How does a binder grip a surface that is partly oily and partly charged? This site on a bacterial nucleotidyltransferase domain-containing protein mixes aromatic and aliphatic side chains with aspartates and arginines. Covering the oily parts can pay, but burying a charge without a partner is costly.

Target sequence: MQLTLEQKNGLKKKLVSCLSYDKEIVRIVVFGSFVDSDDPNDMDIAVFQSSDENYLTLAMKYRRKTRPIADKIPLDIFPVRSGACDDPFLSRIMCGEIIYEKRNADMAEICR

The starting binder is a nanobody (VHH): EVQLVESGGGLVQAGGSLRLSCVASGISDGLYAMAWYRQPPGNERDWVATIIGKITDYADSVKGRFTVSRDNAKNTLYLQMNSLEPEDTATYYCWDYWNQIWGQGTLVTVSS

Modelled complex:
């Protein structure tokens, strides 16, 4: 699927708006082909959050709230417990594109 | 209580194959984000492969030779290891990102 930078930015902003009222969310990261390609097959999202809910409950909630994005591009949402990033793979995800971060809510910029 | 138990290790000649299993118990949500690590004798634990949803990723040293997969009906994570080399000798551990627990490990010895 060929996407312009403007189209990609529109999808990112819409995704954040769908999840912006969930207070447990501390960071949203886009990774995979959506970041690395002009022709991504899907949008891969890690949602770092602090709730006590189990994985399936969170995944279903976030998929419901982001259905408008899923109608335009296949969307994979992966809830992640905030805090420890002891896994080198998760460290690689953190080097993806941060599109929301609660601690830096005043910043419009993505991870440097 | 979540527990991970690895099995399938053993002695194999270079060029051979092994399939490791990691059986999870106490998991109510299935195996969504899992990884394989290995610890060579006298060294630190190194990342090998990760599976999150449909996404798989591999360390460069094992790409093309190792395949991670999952069977949620059996709560089992697999690592198919082909074209084994002596430098693949290590204790292999599974890791559950969500619950942040390690398995007990299974030893793989590759002889030349």
């Amino acid at each position: 699927m060929q996407l312009t930078l403007e189209q990609k930015n529109g999808l990112k902003k819409k995704l954040v708006s769908c999840l912006s009222y969930d207070k447990e969310i501390v960071r949203i990261v886009v990774f995979g082909s959506f970041v690395d390609s002009d022709d991504p097959n899907d949008m891969d999202i890690a949602v770092f959050q602090s709730s006590d809910e189990n994985y399936l409950t969170l995944a279903m909630k976030y998929r419901r709230k982001t259905r408008p994005i899923a109608d335009k591009i296949p969307l994979d949402i992966f809830p992640v417990r905030s805090g420890a990033c002891d896994d080198p793979f998760l460290s690689r995800i953190m080097c993806g594109e941060i599109i929301y971060e609660k601690r830096n809510a005043d910043m419009a910029e993505i991870c440097r | 209580e979540v527990q991970l138990v690895e099995s399938g290790g053993g002695l194999v000649q270079a060029g051979g194959s092994l399939r490791l299993s990691c059986v999870a118990s106490g998991i109510s949500d299935g195996l969504y984000a899992m990884a394989w690590y290995r610890q060579p004798p006298g060294n630190e634990r190194d990342w090998v492969a990760t599976i999150i949803g449909k996404i798989t990723d591999y360390a460069d040293s094992v790409k093309g030779r190792f395949t991670v997969s999952r069977d949620n009906a059996k709560n089992t994570l697999y690592l198919q290891m082909n074209s084994l080399e002596p430098e693949d000798t290590a204790t292999y551990y599974c890791w559950d990102y969500w619950n942040q627990i390690w398995g007990q490990g299974t030893l793989v010895t590759v002889s030349s």

Residues are numbered sequentially along each chain, not by an antibody scheme. Every structure and outcome here is a computed prediction, not a laboratory measurement. Each mutant is built on, and compared with, the best design so far, called the incumbent. Mutations are always in the binder.

## An acid at 58

Is Tyr58→Glu predicted to enhance affinity, reduce it or leave it alone? It is about neutral. The binder's Tyr58, in CDR2, has no steady target contact to lose, although the glutamate mutant cannot be placed with confidence. The starting design stays the incumbent.

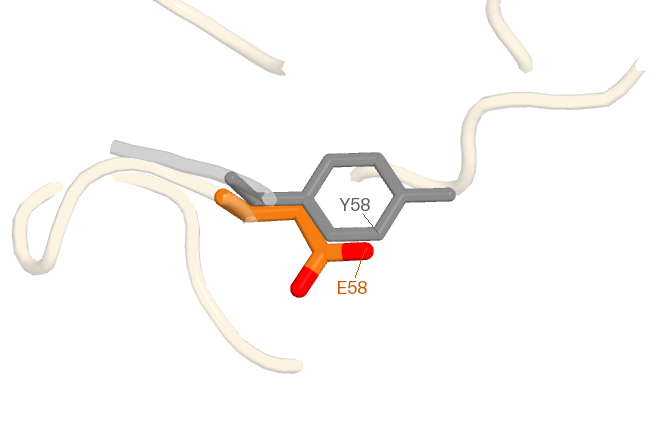
Tyr58→Glu, with the old side chain gray and the new one orange; target residues, blue in these close-ups, are too distant to appear. Throughout, dashed lines are the polar contacts of just the one model drawn; the text follows the consensus of the predictions, so the two can differ.

## An amide at 58

Up, down or flat: where does Tyr58→Asn send predicted binding? Flat. Neither side chain holds the target steadily, which suggests this one matters little. Nearby, the binder's Lys54 gains a salt bridge to target Asp76, but the incumbent stands.

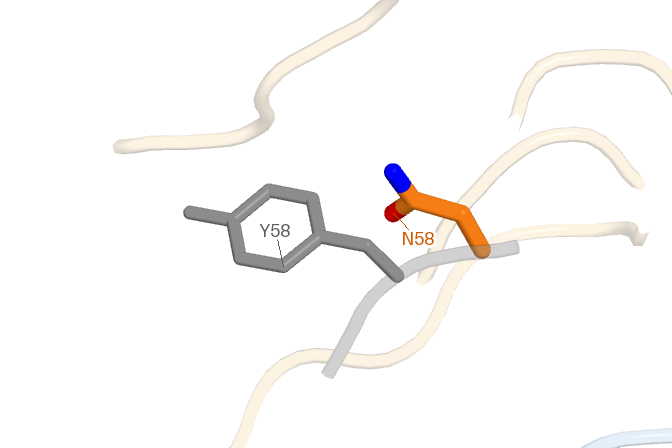
Tyr58→Asn, with no target residue close enough to draw.

## A larger ring in CDR1

Which way does modelled binding move with Tyr32→Trp? It stays roughly level. The ring trades target Tyr55 for Phe78, one aromatic partner for another, and binder Tyr37 loses its hydrogen bond to target Asp87. The mutation is not kept.

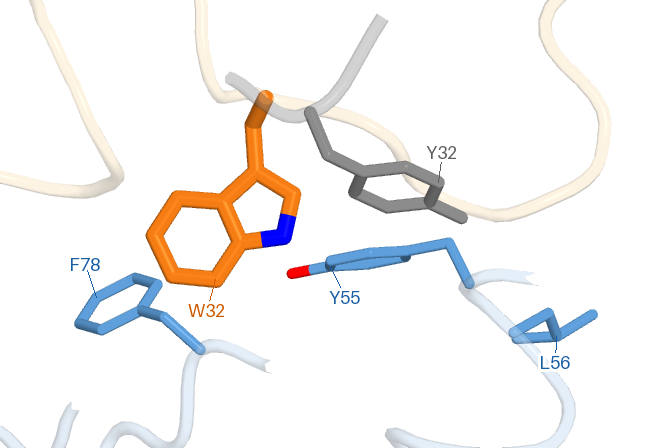
Tyr32→Trp beside target Tyr55, Leu56 and Phe78.

## A charge in CDR3

Would Tyr97→Lys strengthen the predicted grip? No, it weakens it, and the mutation is dropped. The tyrosine rests against target Phe78, whereas the lysine mutant has no reliable pose. A flexible, charged chain is probably a poor substitute for a ring here.

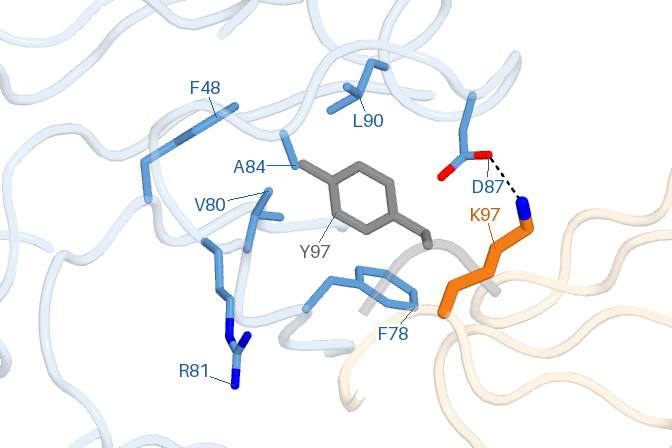
Tyr97→Lys near target Phe78, Val80, Arg81 and Asp87.

## Threonine at 55

Is Ile55→Thr expected to make the binder stick better? Yes, and this mutant becomes the incumbent. The CDR2 isoleucine lies against target Phe31 and Asp44, while threonine only grazes Asp44. The pose shifts: binder Ala33 and Trp95 reach target Phe89, and Ile52 reaches Ile93, though contacts with Asp87 and Pro88 go. The gain may come from this reseating more than from threonine's own contacts.

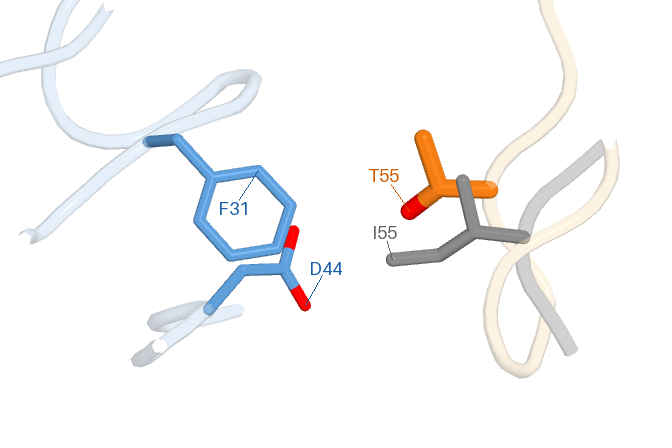
Ile55→Thr beside target Phe31 and Asp44.

## Three changes in CDR2

How does Thr50→Lys/Ile52→Val/Gly53→Ile rate for predicted affinity? It reduces affinity and is discarded. In the incumbent, Thr50 and Ile52 cover target Phe89 and Ile93, with Ile52 also on Phe78, which Gly53 brushes. The mutant's placement is uncertain, and no single mutation can be blamed.

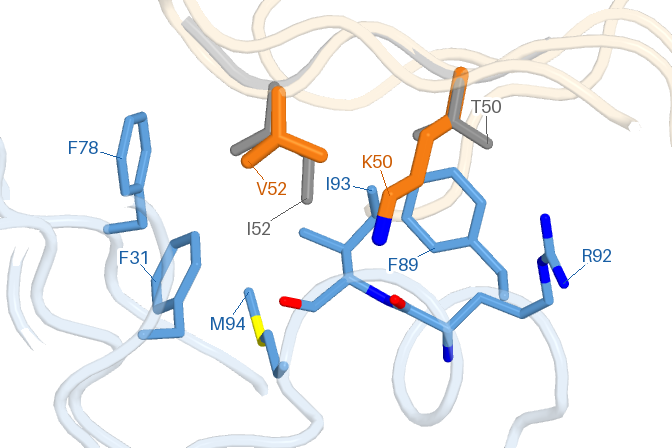
Ile52→Val and Thr50→Lys, laid onto the incumbent's pose, near target Phe78, Phe89 and Ile93.

## Positions 57 and 97

Is computed binding up, down or flat with Asp57→Met/Tyr97→Phe? Down, so the incumbent stays. Methionine cannot reproduce the salt bridge from binder Asp57 to target Arg92. Phenylalanine removes the hydroxyl from a ring now nestled among target Val80, Ala84, Phe89 and Leu90. Either could matter, and no trustworthy pose emerges to separate them.

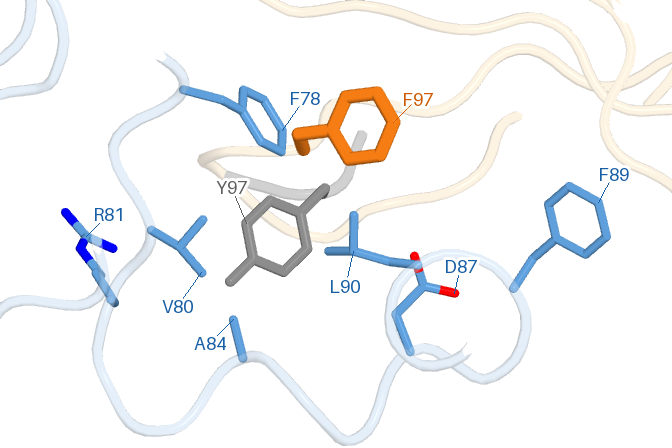
Tyr97→Phe among target Val80, Ala84, Phe89 and Leu90.

## More bulk at 33

In which direction does Ala33→Ile take predicted binding? Upward, giving a new incumbent. Alanine sits against target Phe89, while isoleucine lightly touches Pro79, Val80 and Phe89. Binder Trp47 now meets Phe89, and Thr50 hydrogen-bonds to that residue's backbone. A better fit around Phe89 plausibly outweighs the loss of the salt bridge between binder Asp57 and target Arg92.

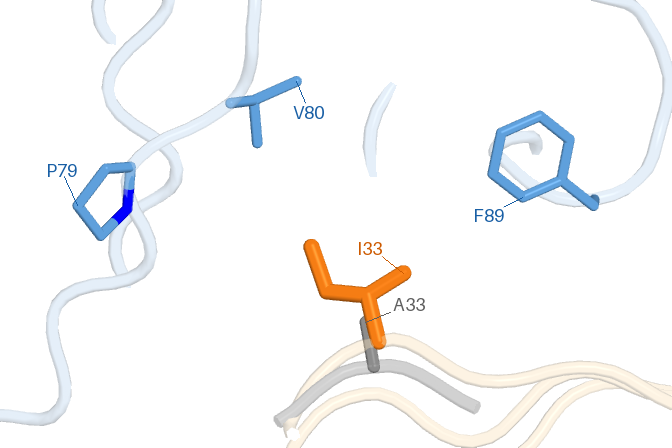
Ala33→Ile near target Pro79, Val80 and Phe89.

## Lysine at 50

Would Thr50→Lys alone tighten the modelled grip? No, it loosens it and is not kept. Lysine preserves both contacts with target Phe89 and adds Ile93, so its contacts do not explain the decline. Placing a charge in oily surroundings may be the cost. Binder Asp57 also loses a hydrogen bond to target Ser91.

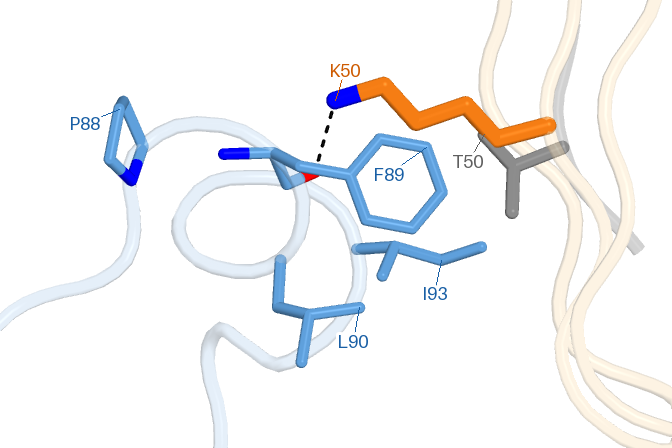
Thr50→Lys beside target Pro88, Phe89, Leu90 and Ile93.

## Resurfacing CDR2

Does Ile52→Met/Thr55→Tyr/Asp57→Phe improve predicted binding? Yes, and all three carry forward. Met52 keeps target Phe78 and Ile93 but releases Phe31. The binder's new Tyr55 covers Phe31 and Phe78 and hydrogen-bonds to Asp44. Phe57 exchanges the aspartate's hydrogen bond to Ser91 for packing across Phe89, Arg92 and Ile93. Binder Lys54 also pairs with target Asp44. Broader coverage of the oily surface probably helps, but the credit belongs to the set.

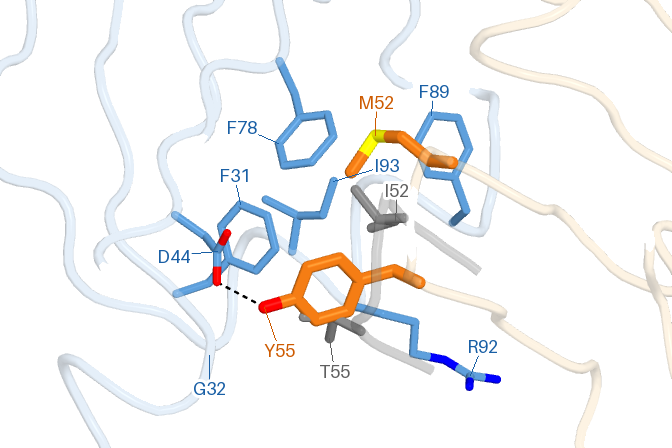
Thr55→Tyr and Ile52→Met near target Phe31, Asp44, Phe78 and Ile93.

## A hydroxyl at 57

Does Phe57→Tyr enhance, reduce or preserve computed affinity? It reduces it, leaving the incumbent in place. The ring keeps target Phe89 but leaves Arg92 and Ile93, and binder Tyr58 and Asp60 lose their polar links to Arg92. The hydroxyl seems to unseat the ring, and new CDR1 contacts with target Tyr55 do not compensate.

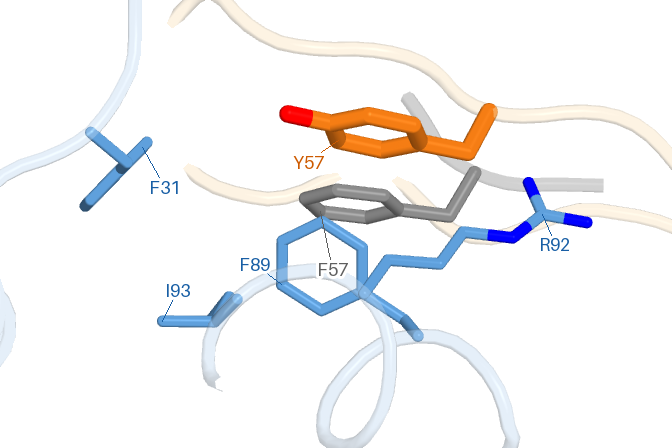
Phe57→Tyr beside target Phe31, Phe89, Arg92 and Ile93.

## Valine at 32

Up, down or flat for predicted binding with Tyr32→Val? Flat, and the incumbent stands. Valine leans on target Tyr55 as the tyrosine does, suggesting that this contact does not require a ring.

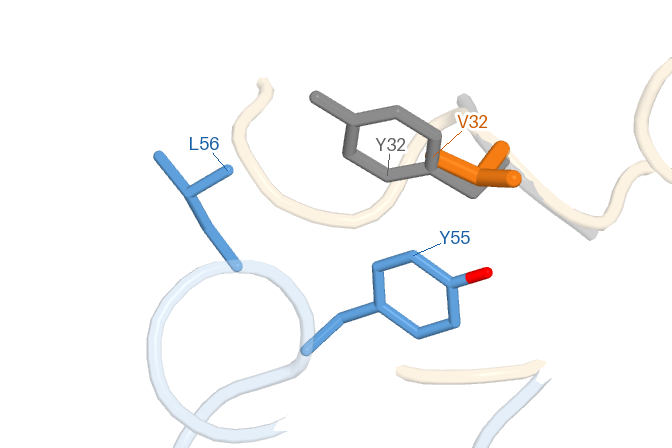
Tyr32→Val beside target Tyr55 and Leu56.

## Changes across the loops

Where does modelled binding go with Tyr32→Glu/Phe57→Trp/Trp98→Ile? Sharply downward, and the mutant is discarded. Glu32 still touches target Tyr55, while Trp57 keeps Phe89 and swaps Arg92 and Ile93 for Phe31. Binder Trp98 spans target Asn54, Tyr55, Leu58, Pro79, Val80 and Arg81, with a backbone hydrogen bond to Arg81; isoleucine retains only Tyr55. That loss is the likeliest cause, though it is not isolated.

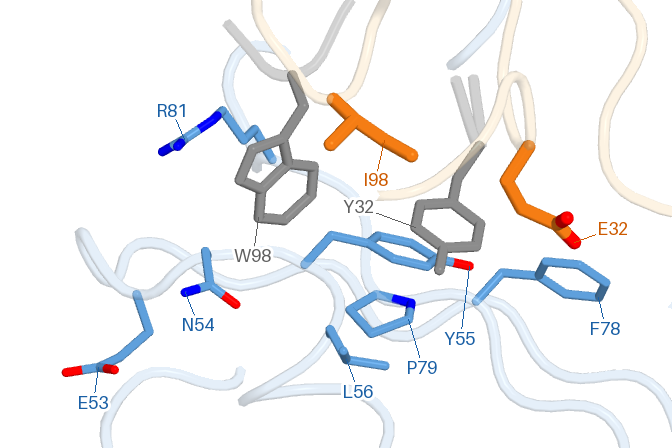
Trp98→Ile and Tyr32→Glu near target Asn54, Tyr55, Pro79 and Arg81.

## Positions 32 and 55

Would Tyr32→Gly/Tyr55→Asn strengthen the expected grip? No, it weakens it, and neither is kept. Glycine scarcely reaches the target's Tyr55. Asparagine retains the hydrogen bond to target Asp44 but loses the ring's packing on Phe31 and Phe78. The hydrogen bond alone apparently cannot offset the packing lost at the two positions.

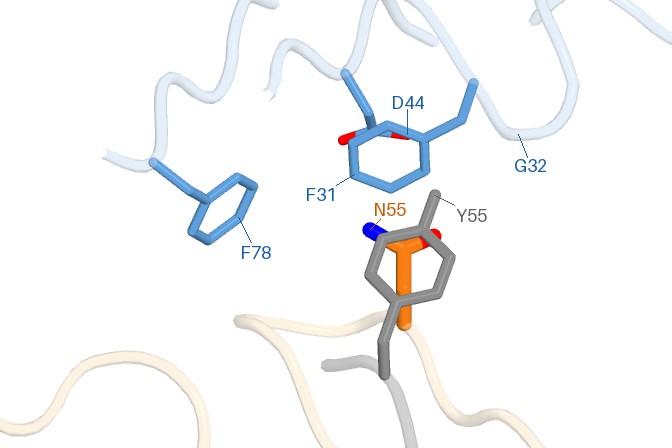
Binder Tyr55→Asn near target Phe31, Asp44 and Phe78.

## Positions 52 and 98

Is Met52→Leu/Trp98→Gln predicted to make the binder stick better? No, binding is far worse, and the incumbent stays. Leucine keeps target Phe78 and trades Ile93 for Phe31 and Phe89. Glutamine holds only target Tyr55, abandoning the rest of the tryptophan's footprint. A second steep fall involving Trp98 points to the importance of its broad ring.

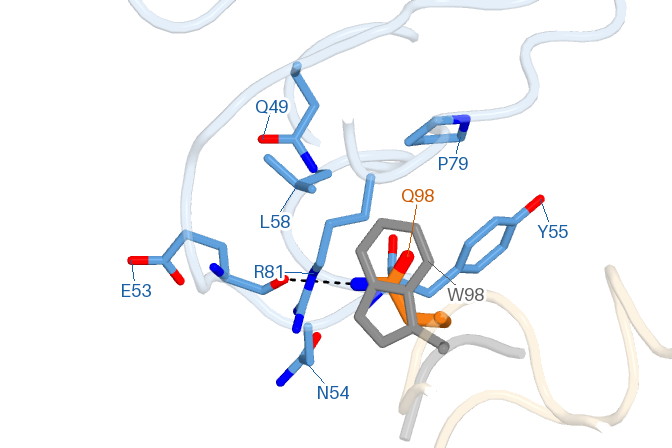
Trp98→Gln near target Asn54, Tyr55, Leu58, Pro79 and Arg81.

## A side chain at 53

How should Gly53→Val be classed for predicted affinity? As neutral, so it is not adopted. Valine makes firmer contact with target Phe78 than glycine does, and binder Trp98 gains a hydrogen bond to the backbone of target Glu53. Added contacts need not bring a net gain.

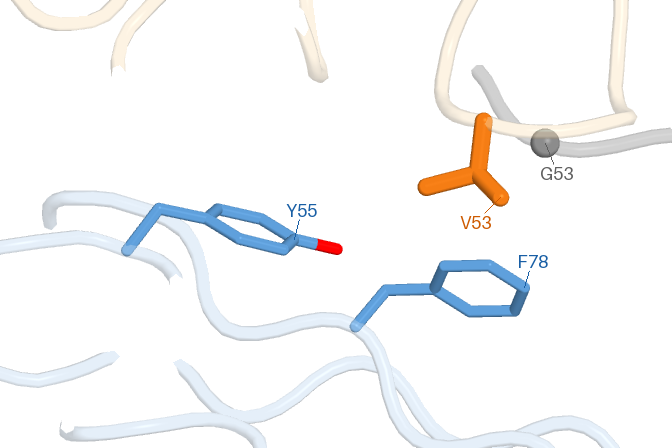
Gly53→Val beside target Tyr55 and Phe78.

## Arginine at 100

Does Gln100→Arg leave computed binding up, down or flat? Up, making this the incumbent. The CDR3 glutamine has no lasting target contact, whereas arginine forms a salt bridge with target Asp87, which also gains a hydrogen bond from binder Trp95. This charge probably helps because it has an opposite charge within reach.

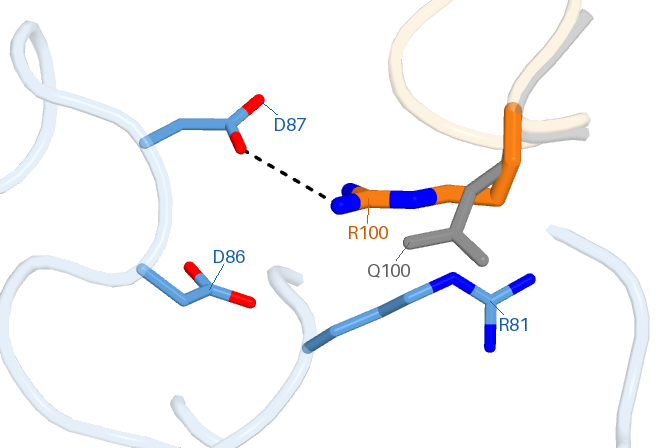
Gln100→Arg near target Arg81, Asp86 and Asp87.

## Exchanging CDR2 rings

Which way does predicted binding move with Tyr55→Phe/Phe57→Trp? Upward, and both are kept. Binder Phe55 gives up the hydrogen bond to target Asp44 but still packs against Phe31, Asp44 and Phe78, adding Gly32. Trp57 maintains contact with Phe89, Arg92 and Ile93. Binder Asp29 and Gly30 gain backbone hydrogen bonds to target Tyr55, while Asp60 loses its salt bridge to Arg92. The two mutations cannot be credited separately.

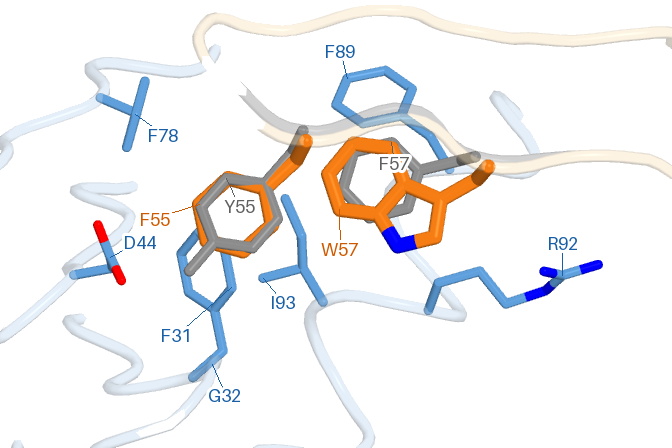
Binder Tyr55→Phe and Phe57→Trp near target Phe31, Asp44, Phe78, Phe89 and Arg92.

## What this target wants

The best design carries Ala33→Ile/Ile52→Met/Ile55→Phe/Asp57→Trp/Gln100→Arg relative to the start. It is predicted to bind far better, with a confidently modelled interface.

Its sequence: EVQLVESGGGLVQAGGSLRLSCVASGISDGLYIMAWYRQPPGNERDWVATIMGKFTWYADSVKGRFTVSRDNAKNTLYLQMNSLEPEDTATYYCWDYWNRIWGQGTLVTVSS

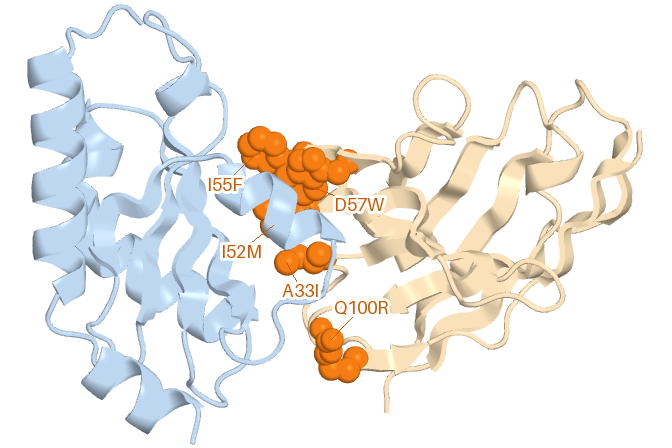
The final complex, with the target pale blue, the binder pale orange and side chains that differ from the start as orange spheres.

The predictions favor broad packing supported by paired charges. In CDR3, they favor Trp98 stretching from target Tyr55 to Arg81, and Tyr97 against Val80 and Phe89. In CDR2, they favor Met52 with aromatic rings at 55 and 57, together covering target Phe31, Phe78, Phe89 and Ile93. Binder Ile33 and a compact Thr50 suit the surface around Phe89, while CDR1 hydrogen-bonds to target Tyr55. For charge, binder Arg100 pairs with target Asp87, and Lys54 with Asp42, Asp44 and Asp76.

Binder positions 32, 53 and 58 tolerate the single substitutions tried, without gain. The predictions argue against lysine at 50 or 97, tyrosine at 57 and, judging from combined mutations, any smaller replacement for Trp98.